The target is a type II toxin-antitoxin system death-on-curing family toxin from a Gemmatimonadota bacterium.

Target sequence: MLGVRDADALEAVLVRARQKWHYDADADLAGLAAAYGFGLATAHPFNDGNKRIALLTMAVFLGLNGKALDATEPELVQVITALAAGSLKEPQLAAWVRDHMVRLSL

Starting minibinder sequence: MTDLAFFLKVLRVARDDDDDDDDGVEKLLNIFVKAVKKAPLTEDIEEKIEILEEIVKRFYEIFDF

Here is the predicted structure of the unmutated complex.
Amino acid sequence: MLGVRDADALEAVLVRARQKWHYDADADLAGLAAAYGFGLATAHPFNDGNKRIALLTMAVFLGLNGKALDATEPELVQVITALAAGSLKEPQLAAWVRDHMVRLSL
Amino acid sequence: MTDLAFFLKVLRVARDDDDDDDDGVEKLLNIFVKAVKKAPLTEDIEEKIEILEEIVKRFYEIFDF
């Protein structure tokens, strides 16, 4: 019962984000991060850890672009819980990322 | 905030009550740190998308087993 992966769902999430960059004139770093996070959290391409993977993917993408999220651990829990529960949608996630995005210090 | 501190916070938050596998978390941390250190400083987001896709597919391999 466990262990079955949905590689097509994962690929669809990745393709959608790339297409957003190419075709959405308003696409920005926060919007792309939200596309990855929302897509992974809702498409469930992994049997376990989809919430974990969604947040981590957003963090990695922002980090590759020199950004981090200025949020406490409880704030991060709140956001990914709402995302997984379906009460936070992609535009709201993008707005949240924009409001919390800061330069990654290294 | 350093990249390491930010990444560790994210991992702590993403961790469930599931007792699986601190090895997967450590592998993910290593992947993140290496990717950020290697990231080009350019504004070429297409290149960053390509790098991210490779990383996410590594997450898939890690969490699939």

All structures and binding changes described here are computed predictions, and none has been checked by experiment.

## Variant 1

The binder's Phe6 rests against target Ala59, Ala68, Leu69 and Leu104, its Tyr60 meets target Phe46, and its Asp64 has no steady partner. Is Phe6Pro/Tyr60Ser/Asp64Gln bad news for binding?

No, the prediction is neither good nor bad, so the starting design remains the incumbent, the best so far. Pro6 keeps only target Ala68, and Ser60 meets target Gly3. Binder Phe7 picks up target Ala59 and Val60, which may offset the lost rings.

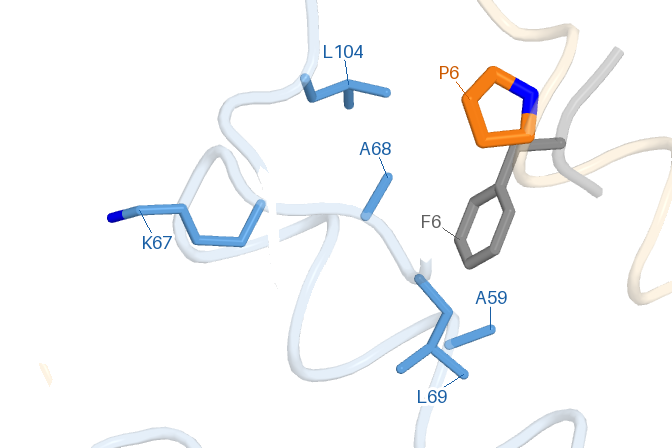
Phe6Pro near target Ala59, Ala68, Leu69 and Leu104, with the old side chain gray, the new one orange and target residues blue. Dashes in these pictures mark polar contacts in a single prediction; the text counts only contacts that most of the models share.

## Variant 2

Binder Ile49, in helix 3, touches target Arg18 and Trp21, while Phe6 covers the target's Ala68 patch and Asp64 is free. Is Phe6Glu/Ile49Met/Asp64Gln a gain-of-affinity combination?

Yes, predicted affinity improves, and this becomes the incumbent. Met49 reaches target Leu32, Tyr36 and Phe61, suggesting that its long, flexible chain suits this hydrophobic pocket, though its effect is not isolated. Glu6 lies near the like-charged target Asp70, and Gln64 stays free.

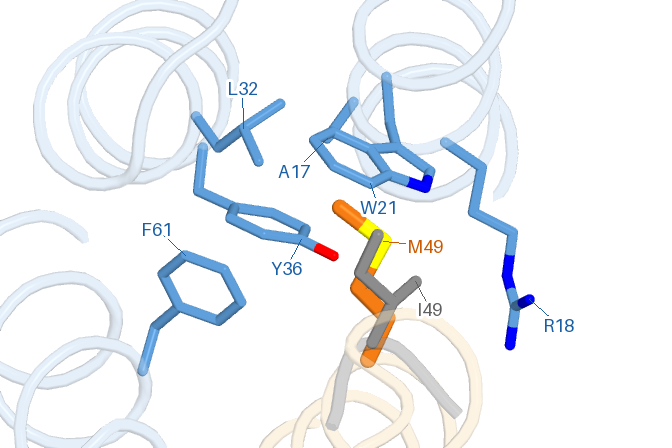
Ile49Met among target Arg18, Trp21, Leu32, Tyr36 and Phe61.

## Variant 3

Binder Thr2 shares a backbone hydrogen bond with target Ser105, Phe32 touches target Val60 and Gly63, and Ile45 meets target Trp21 and Phe61. Does Thr2Pro/Phe32Tyr/Ile45Met make a weaker binder?

Not weaker; it is predicted to be stronger, in fact, and all three substitutions carry forward. Met45 keeps both aromatic partners, Tyr32 keeps target Val60, and binder Asp3 takes over the backbone bond. Proline may steady the terminus, or methionine may fit the rings better, but the contacts single out no cause.

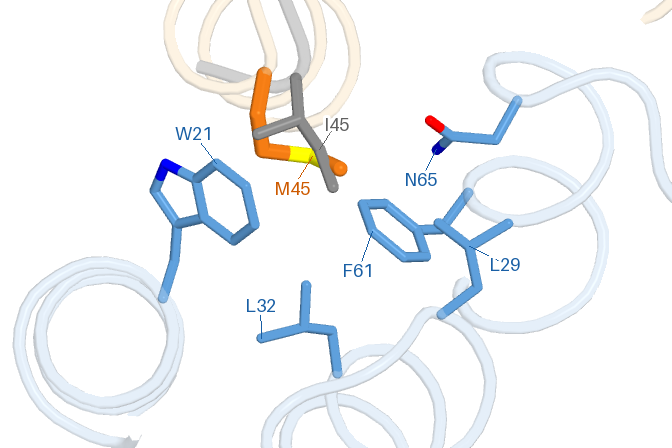
Ile45Met beside target Trp21, Leu29, Leu32 and Phe61.

## Variant 4

Binder Tyr32 leans on target Val60, Glu46 hydrogen-bonds to target His22, and Val56 touches target Leu10 and Thr57. In which direction does Tyr32Leu/Glu46Gln/Val56Thr push binding?

Sharply downward in the prediction, so the incumbent stays. Leu32 keeps its partner, Gln46 loses the hydrogen bond, and Thr56 turns toward target Leu40 and Phe46. Both the lost bond and a hydroxyl placed among hydrophobic groups could be costly.

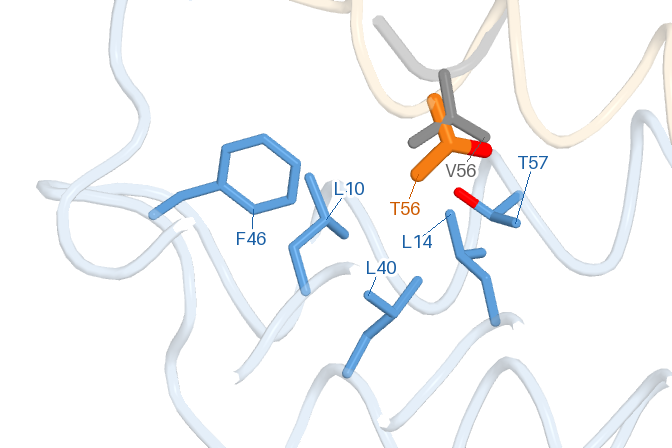
Val56Thr near target Leu10, Leu40, Phe46 and Thr57.

## Variant 5

Binder Leu52 nestles among target Tyr36, Thr57, Val60, Phe61 and Leu64. On either side, Met45 meets target Trp21 and Phe61, and Val56 meets target Leu10 and Thr57. Is Met45Leu/Leu52Ile/Val56Met bad news for binding?

Yes, very bad news in the model, and the variant is dropped. Ile52 loses target Val60, Met56 adds target Leu14 and Ile53, and the binder shifts, breaking its bond to target Ser105. Altered branching and extra length may keep helix 3 from seating as before.

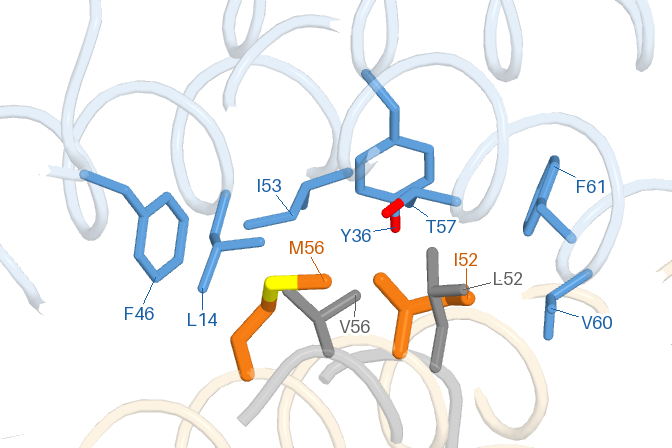
Leu52Ile/Val56Met against target Leu14, Tyr36, Ile53, Thr57, Val60 and Phe61.

## Variant 6

Binder Val10, in helix 1, sits among target Leu55, Leu56, Ala59 and Leu76, while Val56 touches target Leu10 and Thr57. Is Val10Ala/Val56Ile a gain-of-affinity pair?

No, it greatly reduces predicted affinity, and the incumbent stands. Ala10 touches only target Glu73 and Leu76, and Ile56 meets target Phe46 and Thr57. Alanine probably leaves a hydrophobic hollow underfilled, although either substitution could contribute.

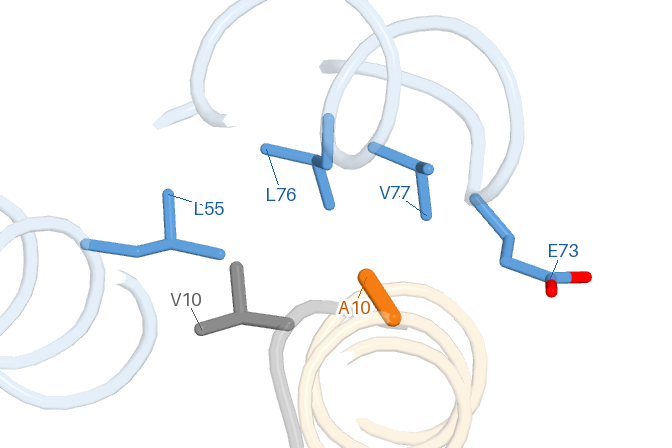
Val10Ala near target Leu55, Glu73 and Leu76, with the old binder laid onto the new pose.

## Variant 7

Binder Phe59 covers target Ile53 and Leu56, and Val10 fills its leucine-lined hollow. Does Val10Ala/Phe59Ile make a weaker binder?

Yes, a far weaker one is predicted, and neither substitution is kept. Ile59 retains both partners, but Ala10 holds only target Leu76, and binder Lys9 loses its polar links to target Asp70 and Ala71. This suggests that helix 1 loosens when position 10 shrinks.

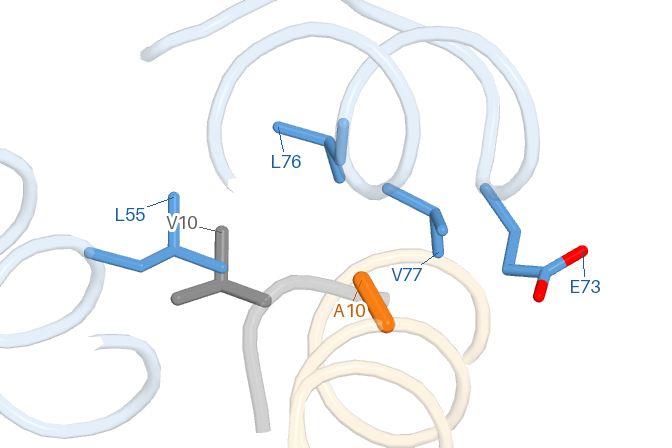
Val10Ala beside target Leu55, Leu76 and Val77, with the old binder overlaid on the new pose.

## Variant 8

Binder Lys37 has no lasting contact with the target, and Ile55 touches target Val60. In which direction does Lys37Glu/Ile55Val push binding?

Upward, by prediction, giving a new incumbent. Val55 still touches target Val60, and Glu37 still has no partner. The contacts do not explain the gain.

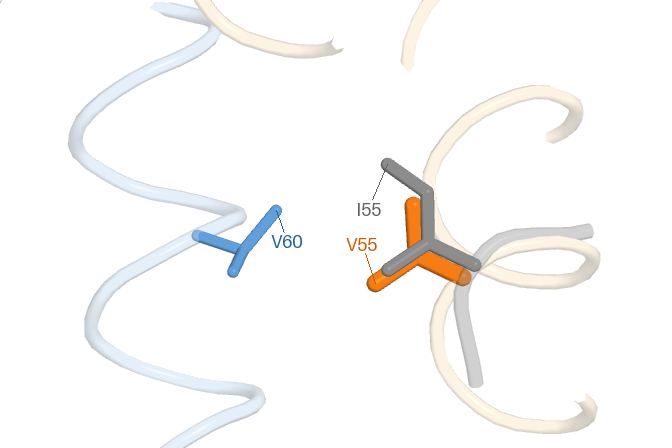
Ile55Val next to target Val60.

## Variant 9

Binder Glu6 lies along target Ala68, Leu69 and Asp70, Glu50 grazes target Arg18, and Val56 rests on target Thr57. Is Glu6Tyr/Glu50Ser/Val56Ala bad news for binding?

Yes, computed binding falls steeply, so the incumbent holds. Tyr6 hydrogen-bonds to the backbone of target Leu69, and Ser50 to target Arg18, but Ala56 hardly reaches the target. Lost packing at position 56 may outweigh the new hydrogen bonds.

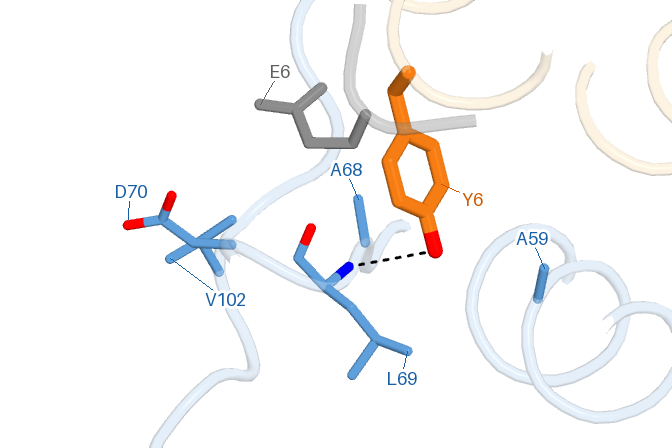
Glu6Tyr alongside target Ala68, Leu69 and Asp70.

## Variant 10

Binder Lys9 forms a salt bridge with target Asp70 and a hydrogen bond to the backbone of target Ala71. Next door, Val10 occupies its hollow. Is Lys9Arg/Val10Ala a gain-of-affinity pair?

No, modelled affinity drops greatly, and the pair is discarded. The binder shifts, Arg9 merely brushes target Glu73, and Ala10 keeps only target Leu76. Three large losses now share Val10Ala, which implicates it even though it never appears alone.

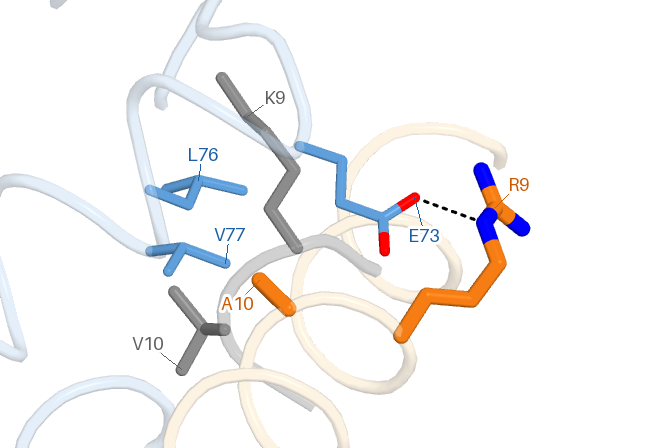
Lys9Arg/Val10Ala near target Glu73, Leu76 and Val77, with the old binder superimposed on the new pose.

## Variant 11

Binder Met49 contacts target Arg18, Trp21, Leu32, Tyr36 and Phe61. Arg15 only skims target Arg52, as Ala35 does target Val60 and Leu64. Does Arg15Leu/Ala35Ile/Met49Gly make a weaker binder?

Yes, much weaker in the prediction, leaving the incumbent in place. Leu15 and Ile35 make fuller contact, but Gly49 vacates the pocket and the binder moves. Glycine has no side chain and tends to destabilize helices, making it the likeliest cause.

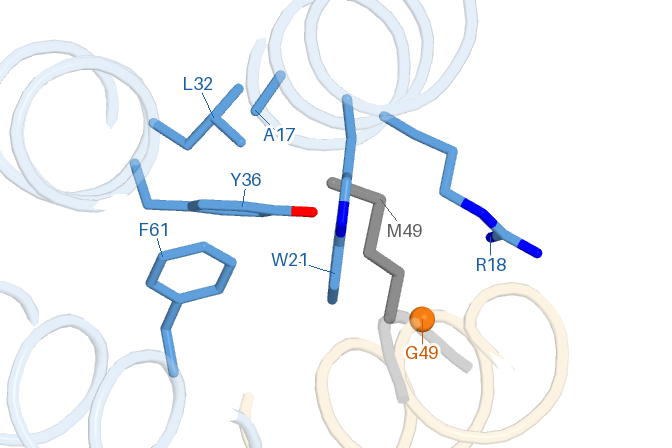
Met49Gly amid target Arg18, Trp21, Leu32, Tyr36 and Phe61.

## Variant 12

Binder Pro2 grazes the target's C-terminus, Glu6 sits near target Asp70, and Val56 touches target Thr57. In which direction does Pro2Ile/Glu6Arg/Val56Ile push binding?

Nowhere much; predicted binding stays put, as does the incumbent. Arg6 gains a salt bridge to target Asp70 while binder Lys9 loses its own, perhaps an even trade. Ile56 adds target Leu10 and Leu40 and seems tolerated, which points further to Val10Ala as the trouble in variant 6.

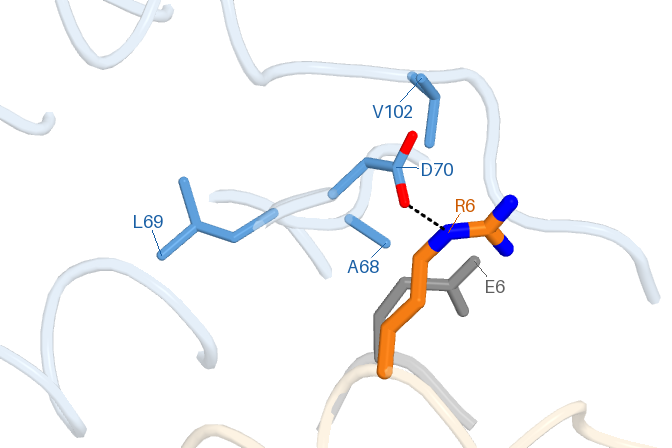
Glu6Arg near target Asp70 and Val102.

## Variant 13

Binder Asp3 pairs its backbone with target Ser105, while Lys48 lies on target Leu64 and hydrogen-bonds to target Asn65. Is Asp3Asn/Lys48Trp bad news for binding?

Yes, the prediction is far worse, and the incumbent remains. The binder cannot be placed reliably, so its new contacts are unknown. A bulky tryptophan may not fit where the slender lysine lies, but that is conjecture.

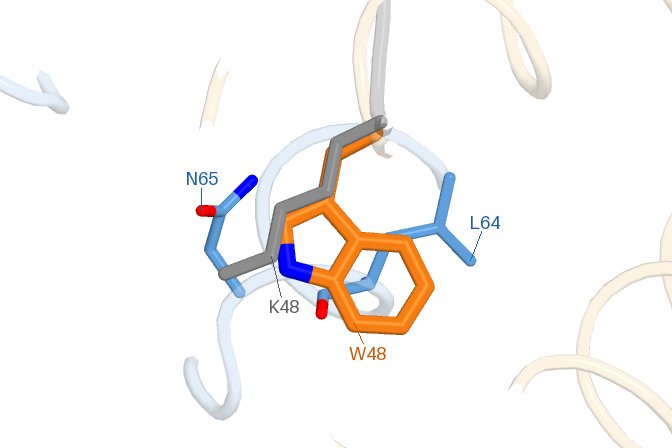
Lys48Trp with target Leu64 and Asn65.

## Variant 14

Neither Pro40 nor Lys57 of the binder has a steady target partner. Is Pro40Met/Lys57Leu a gain-of-affinity pair?

No, expected affinity is essentially unchanged, and the pair is not adopted. Met40 reaches target Leu106 and Leu57 reaches target Phe46, but binder Ala14 loses its hydrogen bond to target Arg52, and Lys48 leaves target Leu64. Gains at the rim may be cancelled by these losses.

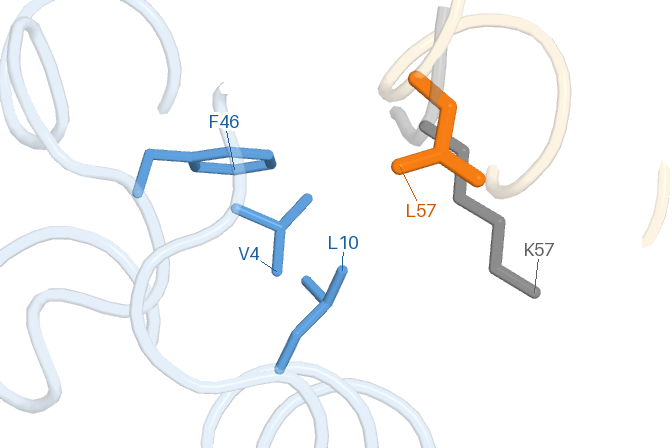
Lys57Leu near target Val4, Leu10 and Phe46.

## Variant 15

Binder Glu46 touches target Trp21 and hydrogen-bonds to target His22, while Phe59 covers target Ile53, Leu56 and Val60. Does Glu46Asp/Phe59His make a weaker binder?

Yes, far weaker as modelled, so it is set aside. Asp46 keeps the hydrogen bond and adds a salt bridge to target Arg18. His59, however, retains only target Ile53, and binder Val55 and Phe63 lose contacts too. A polar ring probably suits this hydrophobic patch poorly.

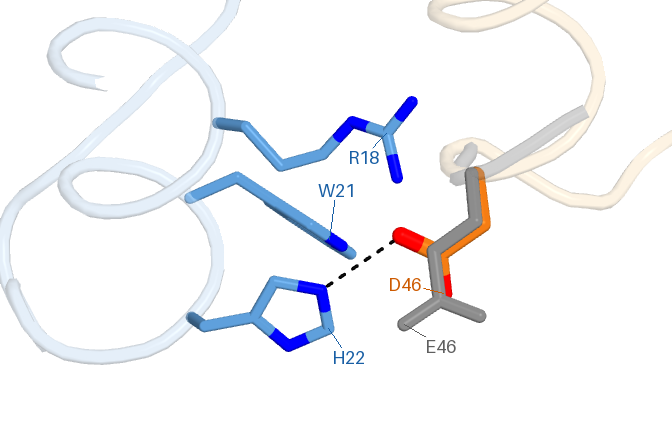
Glu46Asp beside target Arg18, Trp21 and His22.

## Variant 16

In the binder's helix 2, Tyr32 touches target Val60 and Ala39 touches target Leu64. In which direction does Tyr32Phe/Ala39Val push binding?

Downward, according to the prediction, and the incumbent is retained. Both new residues keep the same partners, so the contacts leave it unclear whether the missing hydroxyl or the added bulk matters.

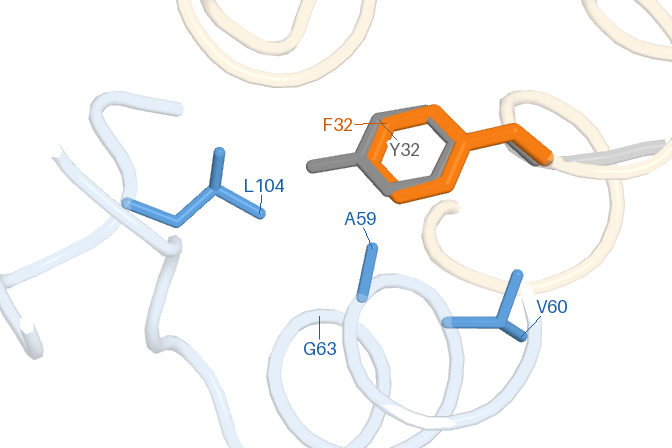
Tyr32Phe near target Ala59, Val60 and Gly63.

## Variant 17

Binder Glu6 neighbors target Asp70, Tyr60 lies against target Leu10 and Ile53, and Phe65 touches target Asn47. Is Glu6Arg/Tyr60Ser/Phe65Glu bad news for binding?

No, it is predicted to be neither good nor bad, and the incumbent stays. Arg6 again replaces binder Lys9 in the salt bridge to target Asp70. Ser60 hydrogen-bonds to the backbone of target Leu2, and Glu65 has no steady contact. The two aromatic rings appear dispensable in this combination.

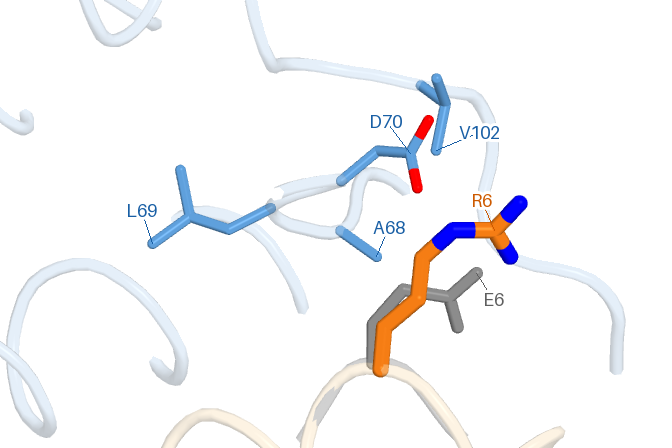
Glu6Arg alongside target Ala68, Leu69, Asp70 and Val102.

## Variant 18

Binder Phe7 rests on target Leu56 and Ala59, and Ile51 on target Leu64. Is Phe7Met/Ile51Ser a gain-of-affinity pair?

No, it sharply reduces predicted affinity and is not kept. Met7 loses target Leu56, while Ser51 still meets target Leu64 but offers little nonpolar surface. Poorer hydrophobic cover at either site could account for the loss.

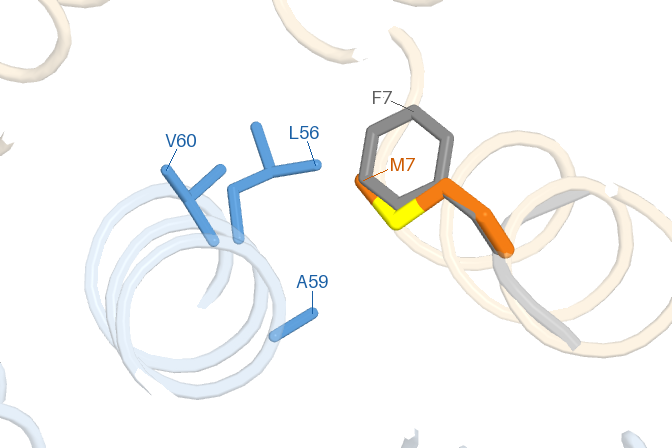
Phe7Met against target Leu56, Ala59 and Val60.

## What the predictions favor

The best design overall is variant 8, predicted to bind far better than the start. It carries Thr2Pro/Phe6Glu/Phe32Tyr/Lys37Glu/Ile45Met/Ile49Met/Ile55Val/Asp64Gln.

Final sequence: MPDLAEFLKVLRVARDDDDDDDDGVEKLLNIYVKAVEKAPLTEDMEEKMEILEEVVKRFYEIFQF

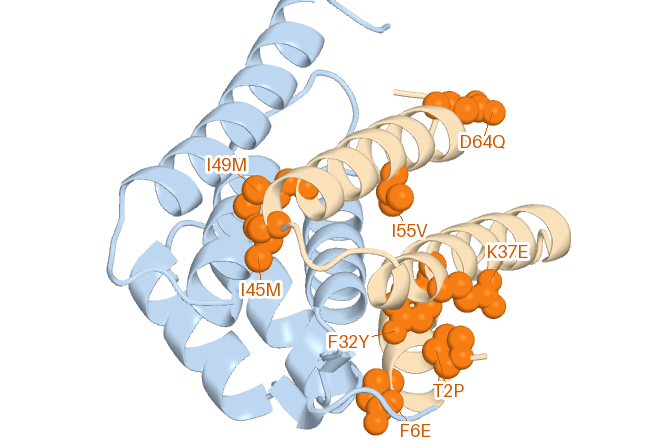
The whole final complex, with the target pale blue, the binder pale orange and side chains that differ from the start as orange spheres.

Because every variant combines substitutions, preferences at single positions are inferences. Along binder helix 3, the predictions favor a continuous hydrophobic face. Methionines at 45 and 49 suit the area around target Trp21 and Phe61, while binder Ile51, Leu52 and Val55 cover target Val60 and Leu64. Position 56 suits valine or isoleucine, and 59 suits phenylalanine.

In helix 1, they favor Phe7 and Val10 against target Leu56 and Ala59, and in helix 2, Tyr32 with a small Ala39. Polar contacts border this core: a positive side chain at binder position 6 or 9 for target Asp70, Glu46 for target His22, and Lys48 for target Asn65. Binder positions 6, 60 and 65 appear more forgiving.

The predictions argue against shrinking binder positions 10, 49 or 56, putting polar groups at 51, 56 or 59, and, less certainly, adding bulk at 48. New hydrogen bonds or salt bridges at the edge do not appear to repay lost hydrophobic packing.